Design review of a minibinder against an Asgard AsnC/Lrp protein

The target is the transcription regulator AsnC/Lrp ligand binding domain-containing protein from the Asgard group.

Target sequence: MITAFVSLSVAPGSDEDIVKKVINDSIVSEAWLTTGEFDVLLILVAHDAEQVNDYVSKNLRELEDVIRIVVTFGLESIRRVS

Starting binder sequence: SNDDEEEAILAEIRTILELMIKAGVDVTILLPVSSGVSEDAIREVLAGFEGKIVEVDGKLYRIQMEFEVDERGIYIITMTLIRIR

A model of the two together, with the target as the first chain:
């Protein structure tokens, strides 16, 4: 399992509608309305990067009100070595 | 070995970049300097992408790569797809 962080810039006033469209998808662990450069943050929990690619290309990129998508991956488990 | 671990991480970076190009989206990859992957190795991987032209859904993009190390000791790798047609 991997975690990916998807930052969305969206058309003015569309942020809540976009969250409603995606929040119930099984890959979406959390969705947040944010301030600053981006309007929506999605936290995806996926089997691998291919599942993230499939979701983003099929479910996010095609949304008309989504202007920009940035996907962030953290490599190296971020696990502590005991 | 350390070389095997480095190559595995570099291969994962390449895979992520290739997948996100197919998705037509911008990517940030974060990797601790403590991973042991050298900056030179990362730059060599990125050189394979920088400036190339790709087509996604009939639209042309130029790949722009950026690479920095922040004050926390994190490598920050950014791929931006810049629309050209």
């Amino acid at each position: 399992m991997i975690t990916a962080f998807v930052s969305l810039s969206v058309a003015p006033g569309s942020d809540e509608d976009i969250v409603k469209k995606v929040i119930n998808d099984s890959i979406v662990s959390e969705a947040w309305l944010t301030t600053g450069e981006f309007d929506v943050l999605l936290i995806l929990v996926a089997h691998d990067a291919e599942q993230v690619n499939d979701y983003v290309s099929k479910n996010l990129r095609e949304l008309e009100d989504v202007i920009r998508i940035v996907v962030t991956f953290g490599l190296e488990s971020i696990r502590r070595v005991s | 070995s350390n070389d095997d671990e480095e190559e595995a991480i570099l291969a994962e970076i390449r895979t992520i970049l290739e997948l996100m190009i197919k998705a037509g989206v911008d990517v940030t990859i974060l990797l601790p300097v403590s991973s042991g992957v050298s900056e030179d190795a990362i730059r060599e991987v990125l050189a394979g992408f920088e400036g190339k032209i790709v087509e996604v859904d009939g639209k042309l993009y130029r790949i722009q790569m950026e690479f920095e190390v922040d004050e926390r000791g994190i490598y920050i790798i950014t791929m931006t797809l810049i629309r050209i047609r």

All structures and binding outcomes described here are computed, not measured.

The first mutant puts glutamate in place of the binder's Ala23 and alanine in place of its Val56. Ala23, in the first helix, makes backbone hydrogen bonds with target Asn53 and Arg61, while binder Val56, in the second strand, only grazes that arginine. The takeaway for this pair is that predicted binding deteriorates, so the starting design stays. Glu23 gains a hydrogen bond to target Ser57 but loses the one to Asn53, and binder Tyr61 stops bonding to target Arg61. The lost bonds may outweigh the new one.

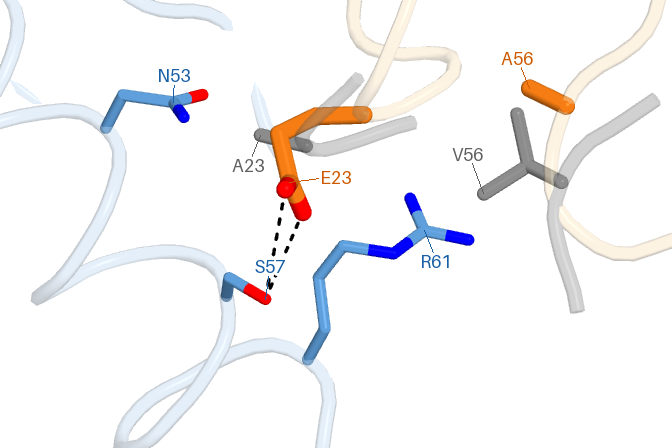
Glutamate in place of binder Ala23 and alanine in place of binder Val56, with old side chains gray, new ones orange, and target Asn53, Ser57 and Arg61 blue. Here and below, any dashes link polar atoms that lie close in one sampled model; only those that persist from model to model count as bonds in the text.

The next mutant has phenylalanine in place of Met20 and isoleucine in place of Thr28. Met20, in the first helix, rests on target Asn53, Val71 and Phe73. Thr28, in the first strand, touches target Thr72 and pairs its backbone with Val71 and Phe73. Modelled binding is greatly enhanced, making this the best design so far. Phe20 keeps the same partners, and Ile28 adds target Val70. A rigid ring may fill the largely hydrophobic patch better, and isoleucine suits a valine neighbor, but their contributions cannot be separated.

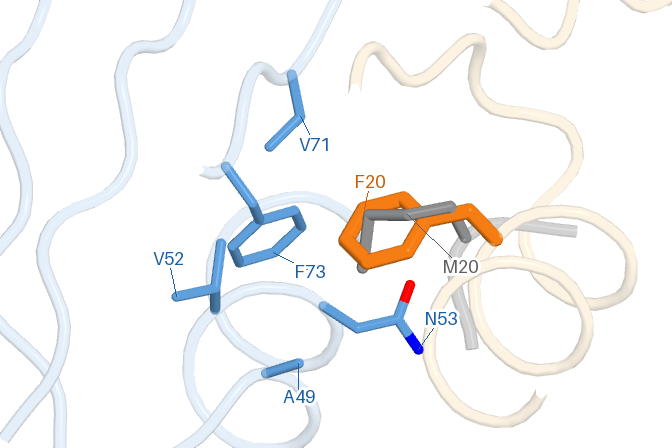
Phenylalanine in place of binder Met20, beside target Asn53, Val71 and Phe73.

On that design, the first helix receives valine in place of Ile9 and glutamine in place of Leu19. Ile9 brushes target Leu75 and Glu76, and Leu19 lies against target Ala49 and Glu50. Predicted recognition is far poorer in this variant, and both edits are dropped. Gln19 gains a backbone hydrogen bond to target Asn53 but leaves Ala49, suggesting that a polar amide is a poor replacement for leucine's hydrophobic contact.

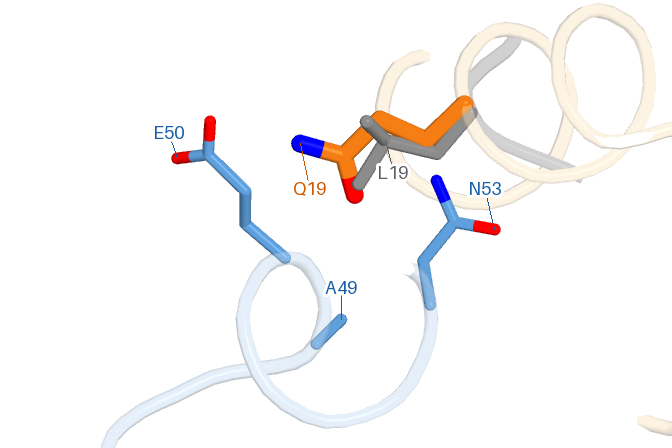
Glutamine in place of binder Leu19, near target Ala49, Glu50 and Asn53.

The same helix next takes arginine in place of Glu5, which has no lasting target contact, and serine in place of Ala23, which has a backbone hydrogen bond to target Arg61. These edits produce tighter predicted binding, and both are carried forward. Arg5 forms a salt bridge with target Glu76, while Ser23 adds a hydrogen bond to target Asn53. Either new polar interaction could account for the gain.

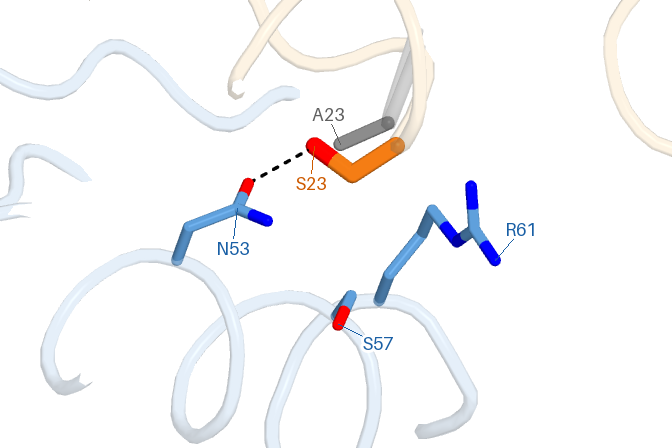
Serine in place of binder Ala23, with target Asn53, Ser57 and Arg61.

Another mutant combines methionine in place of Ile13, leucine in place of Ile16 and valine in place of Pro32. From the helix, Ile13 touches target Leu75 and Ile16 touches target Ala49 and Phe73. Pro32, in the first strand, meets target Glu76 and Ile78. The binder is now expected to bind much less readily, so the edits are discarded. The helix positions keep their partners, but Val32 shifts to target Leu75, and binder Val25 loses target Val56 and Ile69. The altered shapes may change how the whole binder sits.

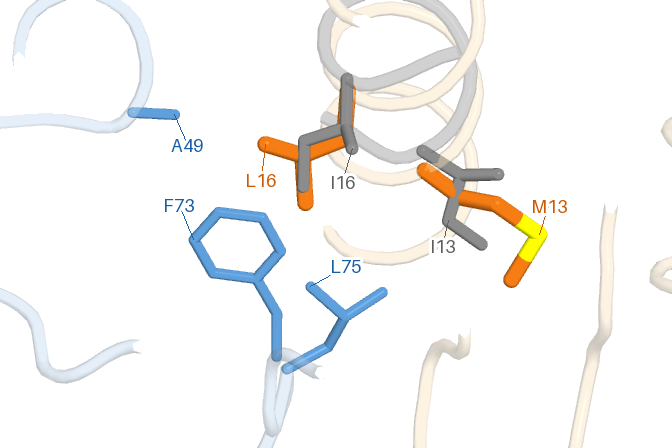
Leucine in place of binder Ile16 and methionine in place of Ile13, against target Ala49, Phe73 and Leu75.

Alanine then goes in place of both Ile16, which contacts target Ala49 and Phe73, and Leu31, a strand residue lying against target Glu76. This pair is computed to be strongly affinity-reducing and is not kept. Ala16 retains only target Phe73, Ala31 hardly reaches the target, and binder Glu12 loses target Leu75. The short methyl groups probably leave space unfilled.

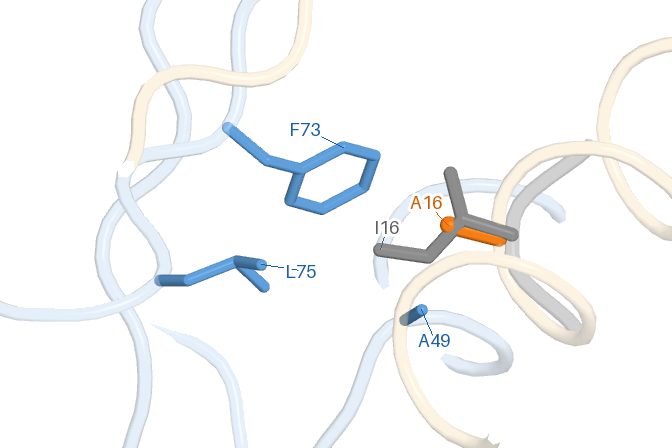
Alanine in place of binder Ile16, near target Ala49, Phe73 and Leu75.

The following mutant has phenylalanine in place of Ile13 and leucine in place of both Phe20 and Ile29. The isoleucines meet target Leu75 from helix and strand, while Phe20 touches target Val52, Asn53, Val71 and Phe73. Here predicted binding deteriorates sharply, leaving the best design so far unchanged. Phe13 and Leu29 still reach target Leu75, but Leu20 loses both target valines. Poorer filling of that patch is a plausible cause, though the other edits may contribute.

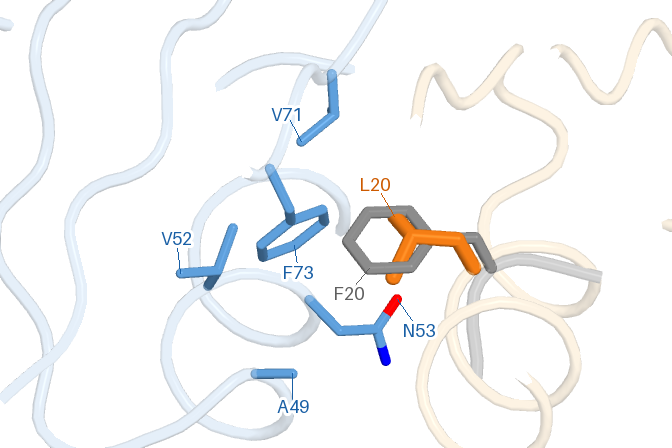
Leucine in place of binder Phe20, among target Val52, Asn53, Val71 and Phe73.

Next come threonine in place of Ser23, isoleucine in place of Val25 and leucine in place of Met65. Ser23 hydrogen bonds with target Asn53 and Arg61, and Val25, in the loop after the helix, touches target Val56 and Ile69. Met65, in the third strand, has no regular target partner. Modelled binding is enhanced, and this mutant becomes the best design so far. Thr23 keeps both bonds and adds packing against target Asn53 and Ser57, while Ile25 meets target Val56, Ser57 and Arg61. Leu65 stays off the interface, so the extra carbon at binder positions 23 and 25 is the likelier source of the gain.

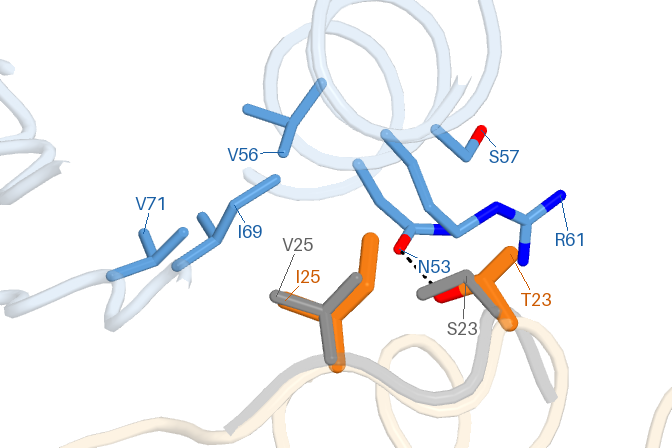
Isoleucine in place of binder Val25 and threonine in place of Ser23, with target Asn53, Val56, Ser57 and Arg61.

From there, alanine goes in place of both Phe20, which sits against target Asn53, Val71 and Phe73, and Thr23, which engages target Asn53, Ser57 and Arg61. In this variant, computed recognition is much poorer, and neither edit survives. Ala20 only skims target Asn53, and Ala23 keeps just the backbone bond to target Arg61. Losing aromatic packing and a side-chain hydrogen bond together probably explains the drop.

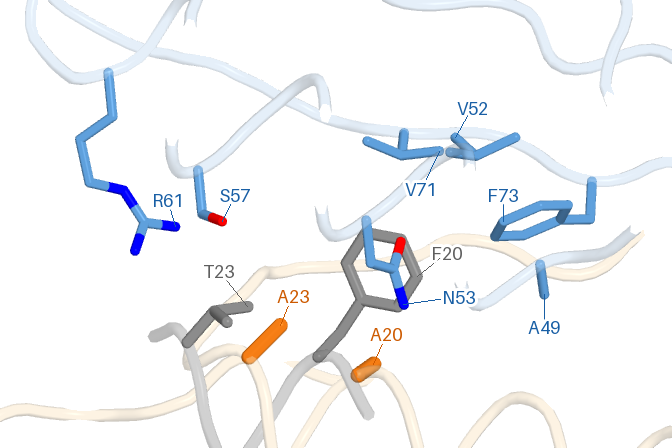
Alanine in place of binder Phe20 and Thr23, facing target Asn53, Ser57, Val71 and Phe73.

A helix mutant puts tryptophan in place of both Glu12 and Ile13, which touch target Leu75, and valine in place of Ile16, which touches target Ala49 and Phe73. It produces far weaker predicted binding and is set aside. Trp12 reaches target Phe73 and Leu75, but Trp13 has no stable contact and Val16 loses target Ala49. Binder Arg5 also loses its salt bridge, and binder Leu30 its backbone bond to target Leu75. The bulky rings may push this end of the interface apart.

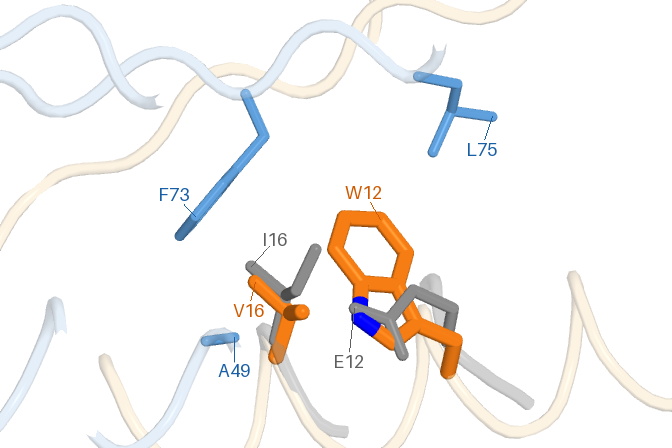
Valine in place of binder Ile16 and tryptophan in place of Glu12, near target Ala49, Phe73 and Leu75.

Along the loop and first strand, the edits are isoleucine in place of Asp26, tyrosine in place of Ile28 and asparagine in place of Leu30. Between them, the old residues cover target Val70 and Thr72 and pair with the backbone of target Val71, Phe73 and Leu75. The binder is now predicted to bind far less readily, and the edits are dropped. The backbone bonds all persist, but Asn30 loses target Thr72. Strand pairing alone seems insufficient without suitable side chains over it.

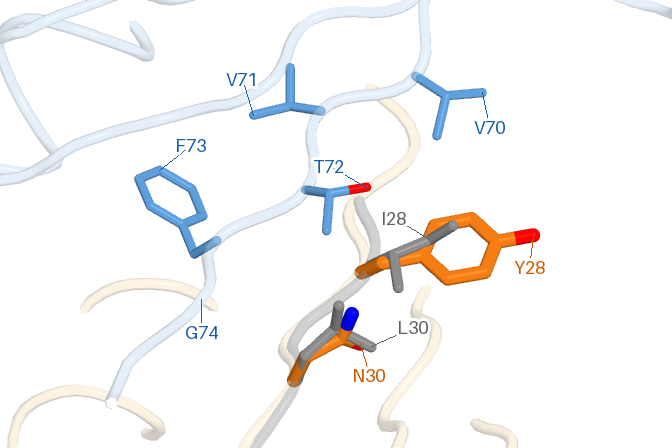
Tyrosine in place of binder Ile28 and asparagine in place of Leu30, along target Val70 to Gly74.

The next mutant has alanine in place of Thr23, valine in place of Ile25 and glutamate in place of Arg43. Thr23 and Ile25 together contact target Asn53, Val56, Ser57 and Arg61, while Arg43, in the second helix, makes no consistent contact. The combination is modelled as affinity-reducing and is not adopted. Ala23 gives up the hydrogen bond to target Asn53, and neither Ala23 nor Val25 reaches target Ser57. With Glu43 still off the interface, this supports the slightly larger pair of side chains.

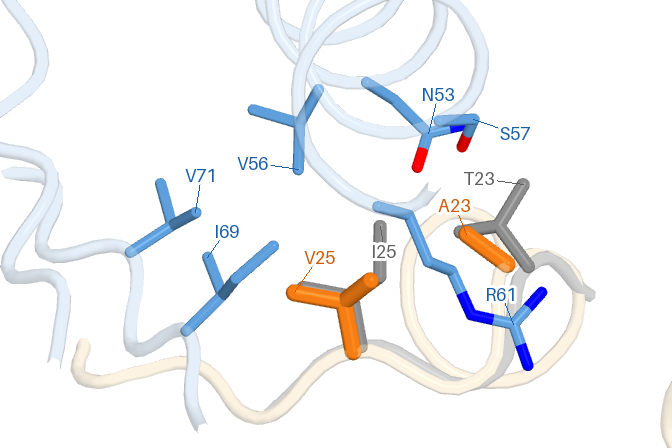
Valine in place of binder Ile25 and alanine in place of Thr23, with target Asn53, Val56, Ser57 and Ile69.

Another mutant carries valine in place of Phe20, serine in place of Asp26 and valine in place of Ser35. Phe20 meets target Asn53, Val71 and Phe73, Asp26 touches target Val70 and pairs with Val71, and the loop residue Ser35 grazes target Glu76. The takeaway is a steep decline in predicted binding, so the best design so far stands. Val35 now leans on target Glu76, but Val20 has no dependable contact and Ser26 keeps only its backbone bond. The peripheral gain probably cannot offset the lost central packing.

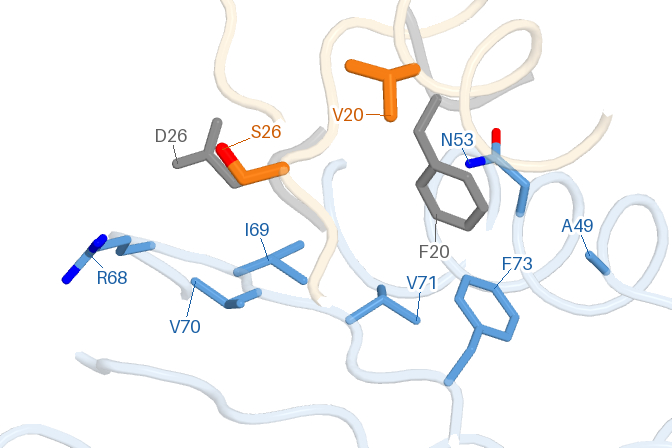
Serine in place of binder Asp26 and valine in place of Phe20, near target Asn53, Val70, Val71 and Phe73.

Methionine in place of Asp26 is then paired with glycine in place of Leu30. The old residues rest on target Val70 and Thr72, respectively. Computed binding is diminished, and the mutant is left behind. Met26 preserves the aspartate's contacts, while Gly30 keeps its backbone bonds but loses target Thr72. The missing side chain and glycine's flexibility in a strand could both be costly.

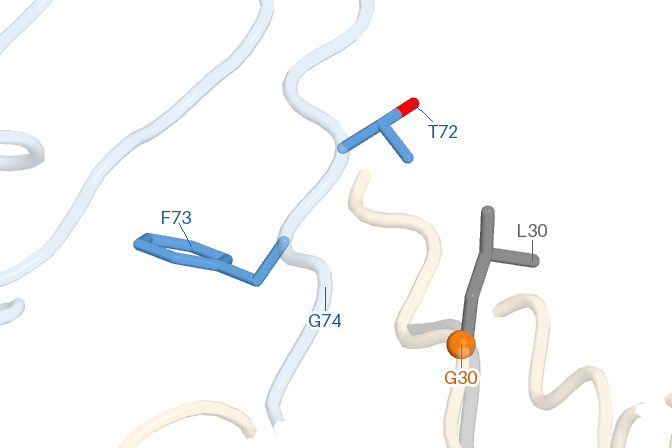
Glycine in place of binder Leu30, opposite target Thr72, Phe73 and Gly74.

A further mutant has tryptophan in place of Phe20, which contacts target Asn53, Val71 and Phe73, and lysine in place of Pro32, which contacts target Glu76 and Ile78. Predicted recognition is far poorer, and neither edit is retained. Trp20 adds target Val52, but binder Thr23 loses its hydrogen bond to target Asn53 and its packing, and Lys32 loses target Glu76. The larger ring may displace its neighbor, although the lysine could share responsibility.

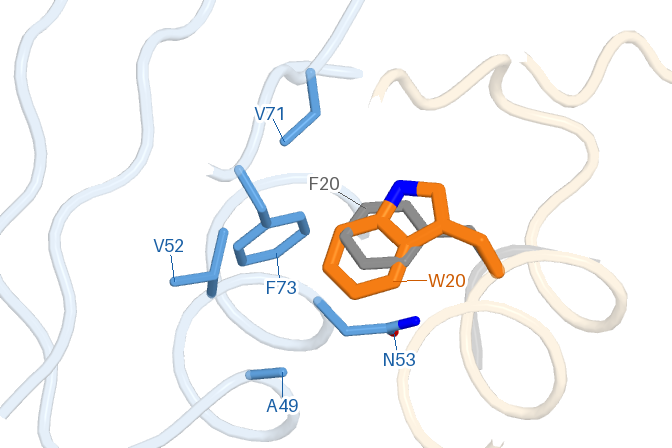
Tryptophan in place of binder Phe20, among target Val52, Asn53, Val71 and Phe73.

Proline in place of Glu12 comes with glutamine in place of Phe20. Glu12 lies against target Leu75, and Phe20 against target Asn53, Val71 and Phe73. These edits produce much weaker modelled binding and are discarded. Pro12 holds no contact, and Gln20 merely brushes target Asn53. Proline probably disturbs the helix, while an amide is a poor match for the hydrophobic patch.

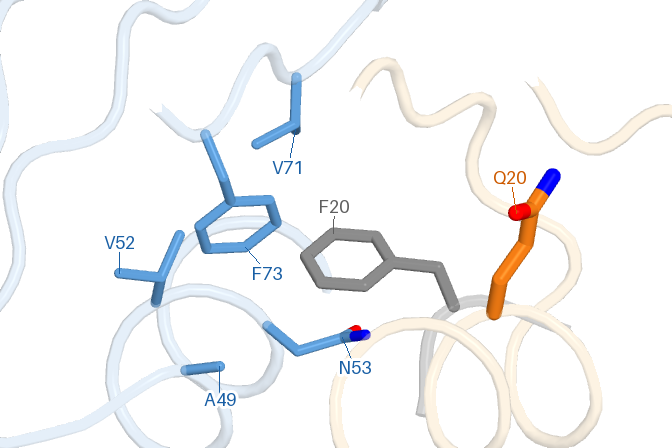
Glutamine in place of binder Phe20, beside target Asn53, Val71 and Phe73.

The best design overall carries Arg5, Phe20, Thr23, Ile25, Ile28 and Leu65, and it is predicted to bind far better than the start, with a confidently modelled interface.

Final binder sequence: SNDDREEAILAEIRTILELFIKTGIDVIILLPVSSGVSEDAIREVLAGFEGKIVEVDGKLYRIQLEFEVDERGIYIITMTLIRIR

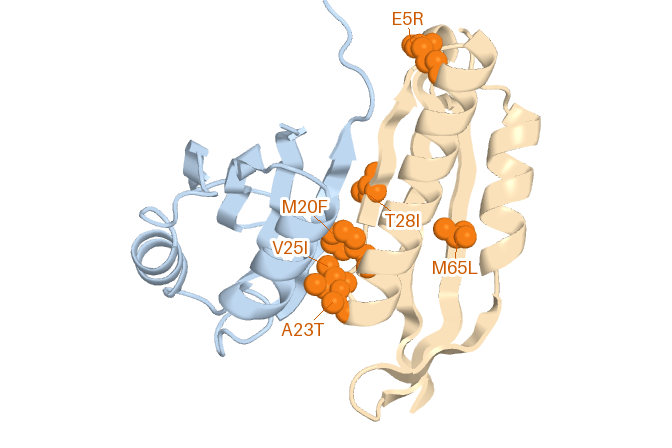
The final complex, with the target pale blue, the binder pale orange, and side chains that differ from the start as orange spheres.

The predictions favor a binder that pairs its backbone with target Val71, Phe73 and Leu75 through positions 26, 28 and 30, and covers target Val70 and Thr72 with aliphatic side chains such as Ile28 and Leu30. Alongside, they favor a hydrophobic helix face, with binder Ile13 on target Leu75, binder Ile16 and Leu19 around target Ala49, and binder Phe20 against target Asn53, Val71 and Phe73. Toward the edges, the preferred binder has a small hydroxyl-bearing residue at 23 for target Asn53, isoleucine at 25 for target Val56, and a positive charge at 5 for target Glu76.

Every mutant combines edits, so these individual preferences remain inferences. The predictions argue against smaller, polar or larger replacements for binder Phe20, bulky rings or proline around positions 12 and 13, shorter side chains at 16, and loss of the hydrophobic side chain at 19 or 30.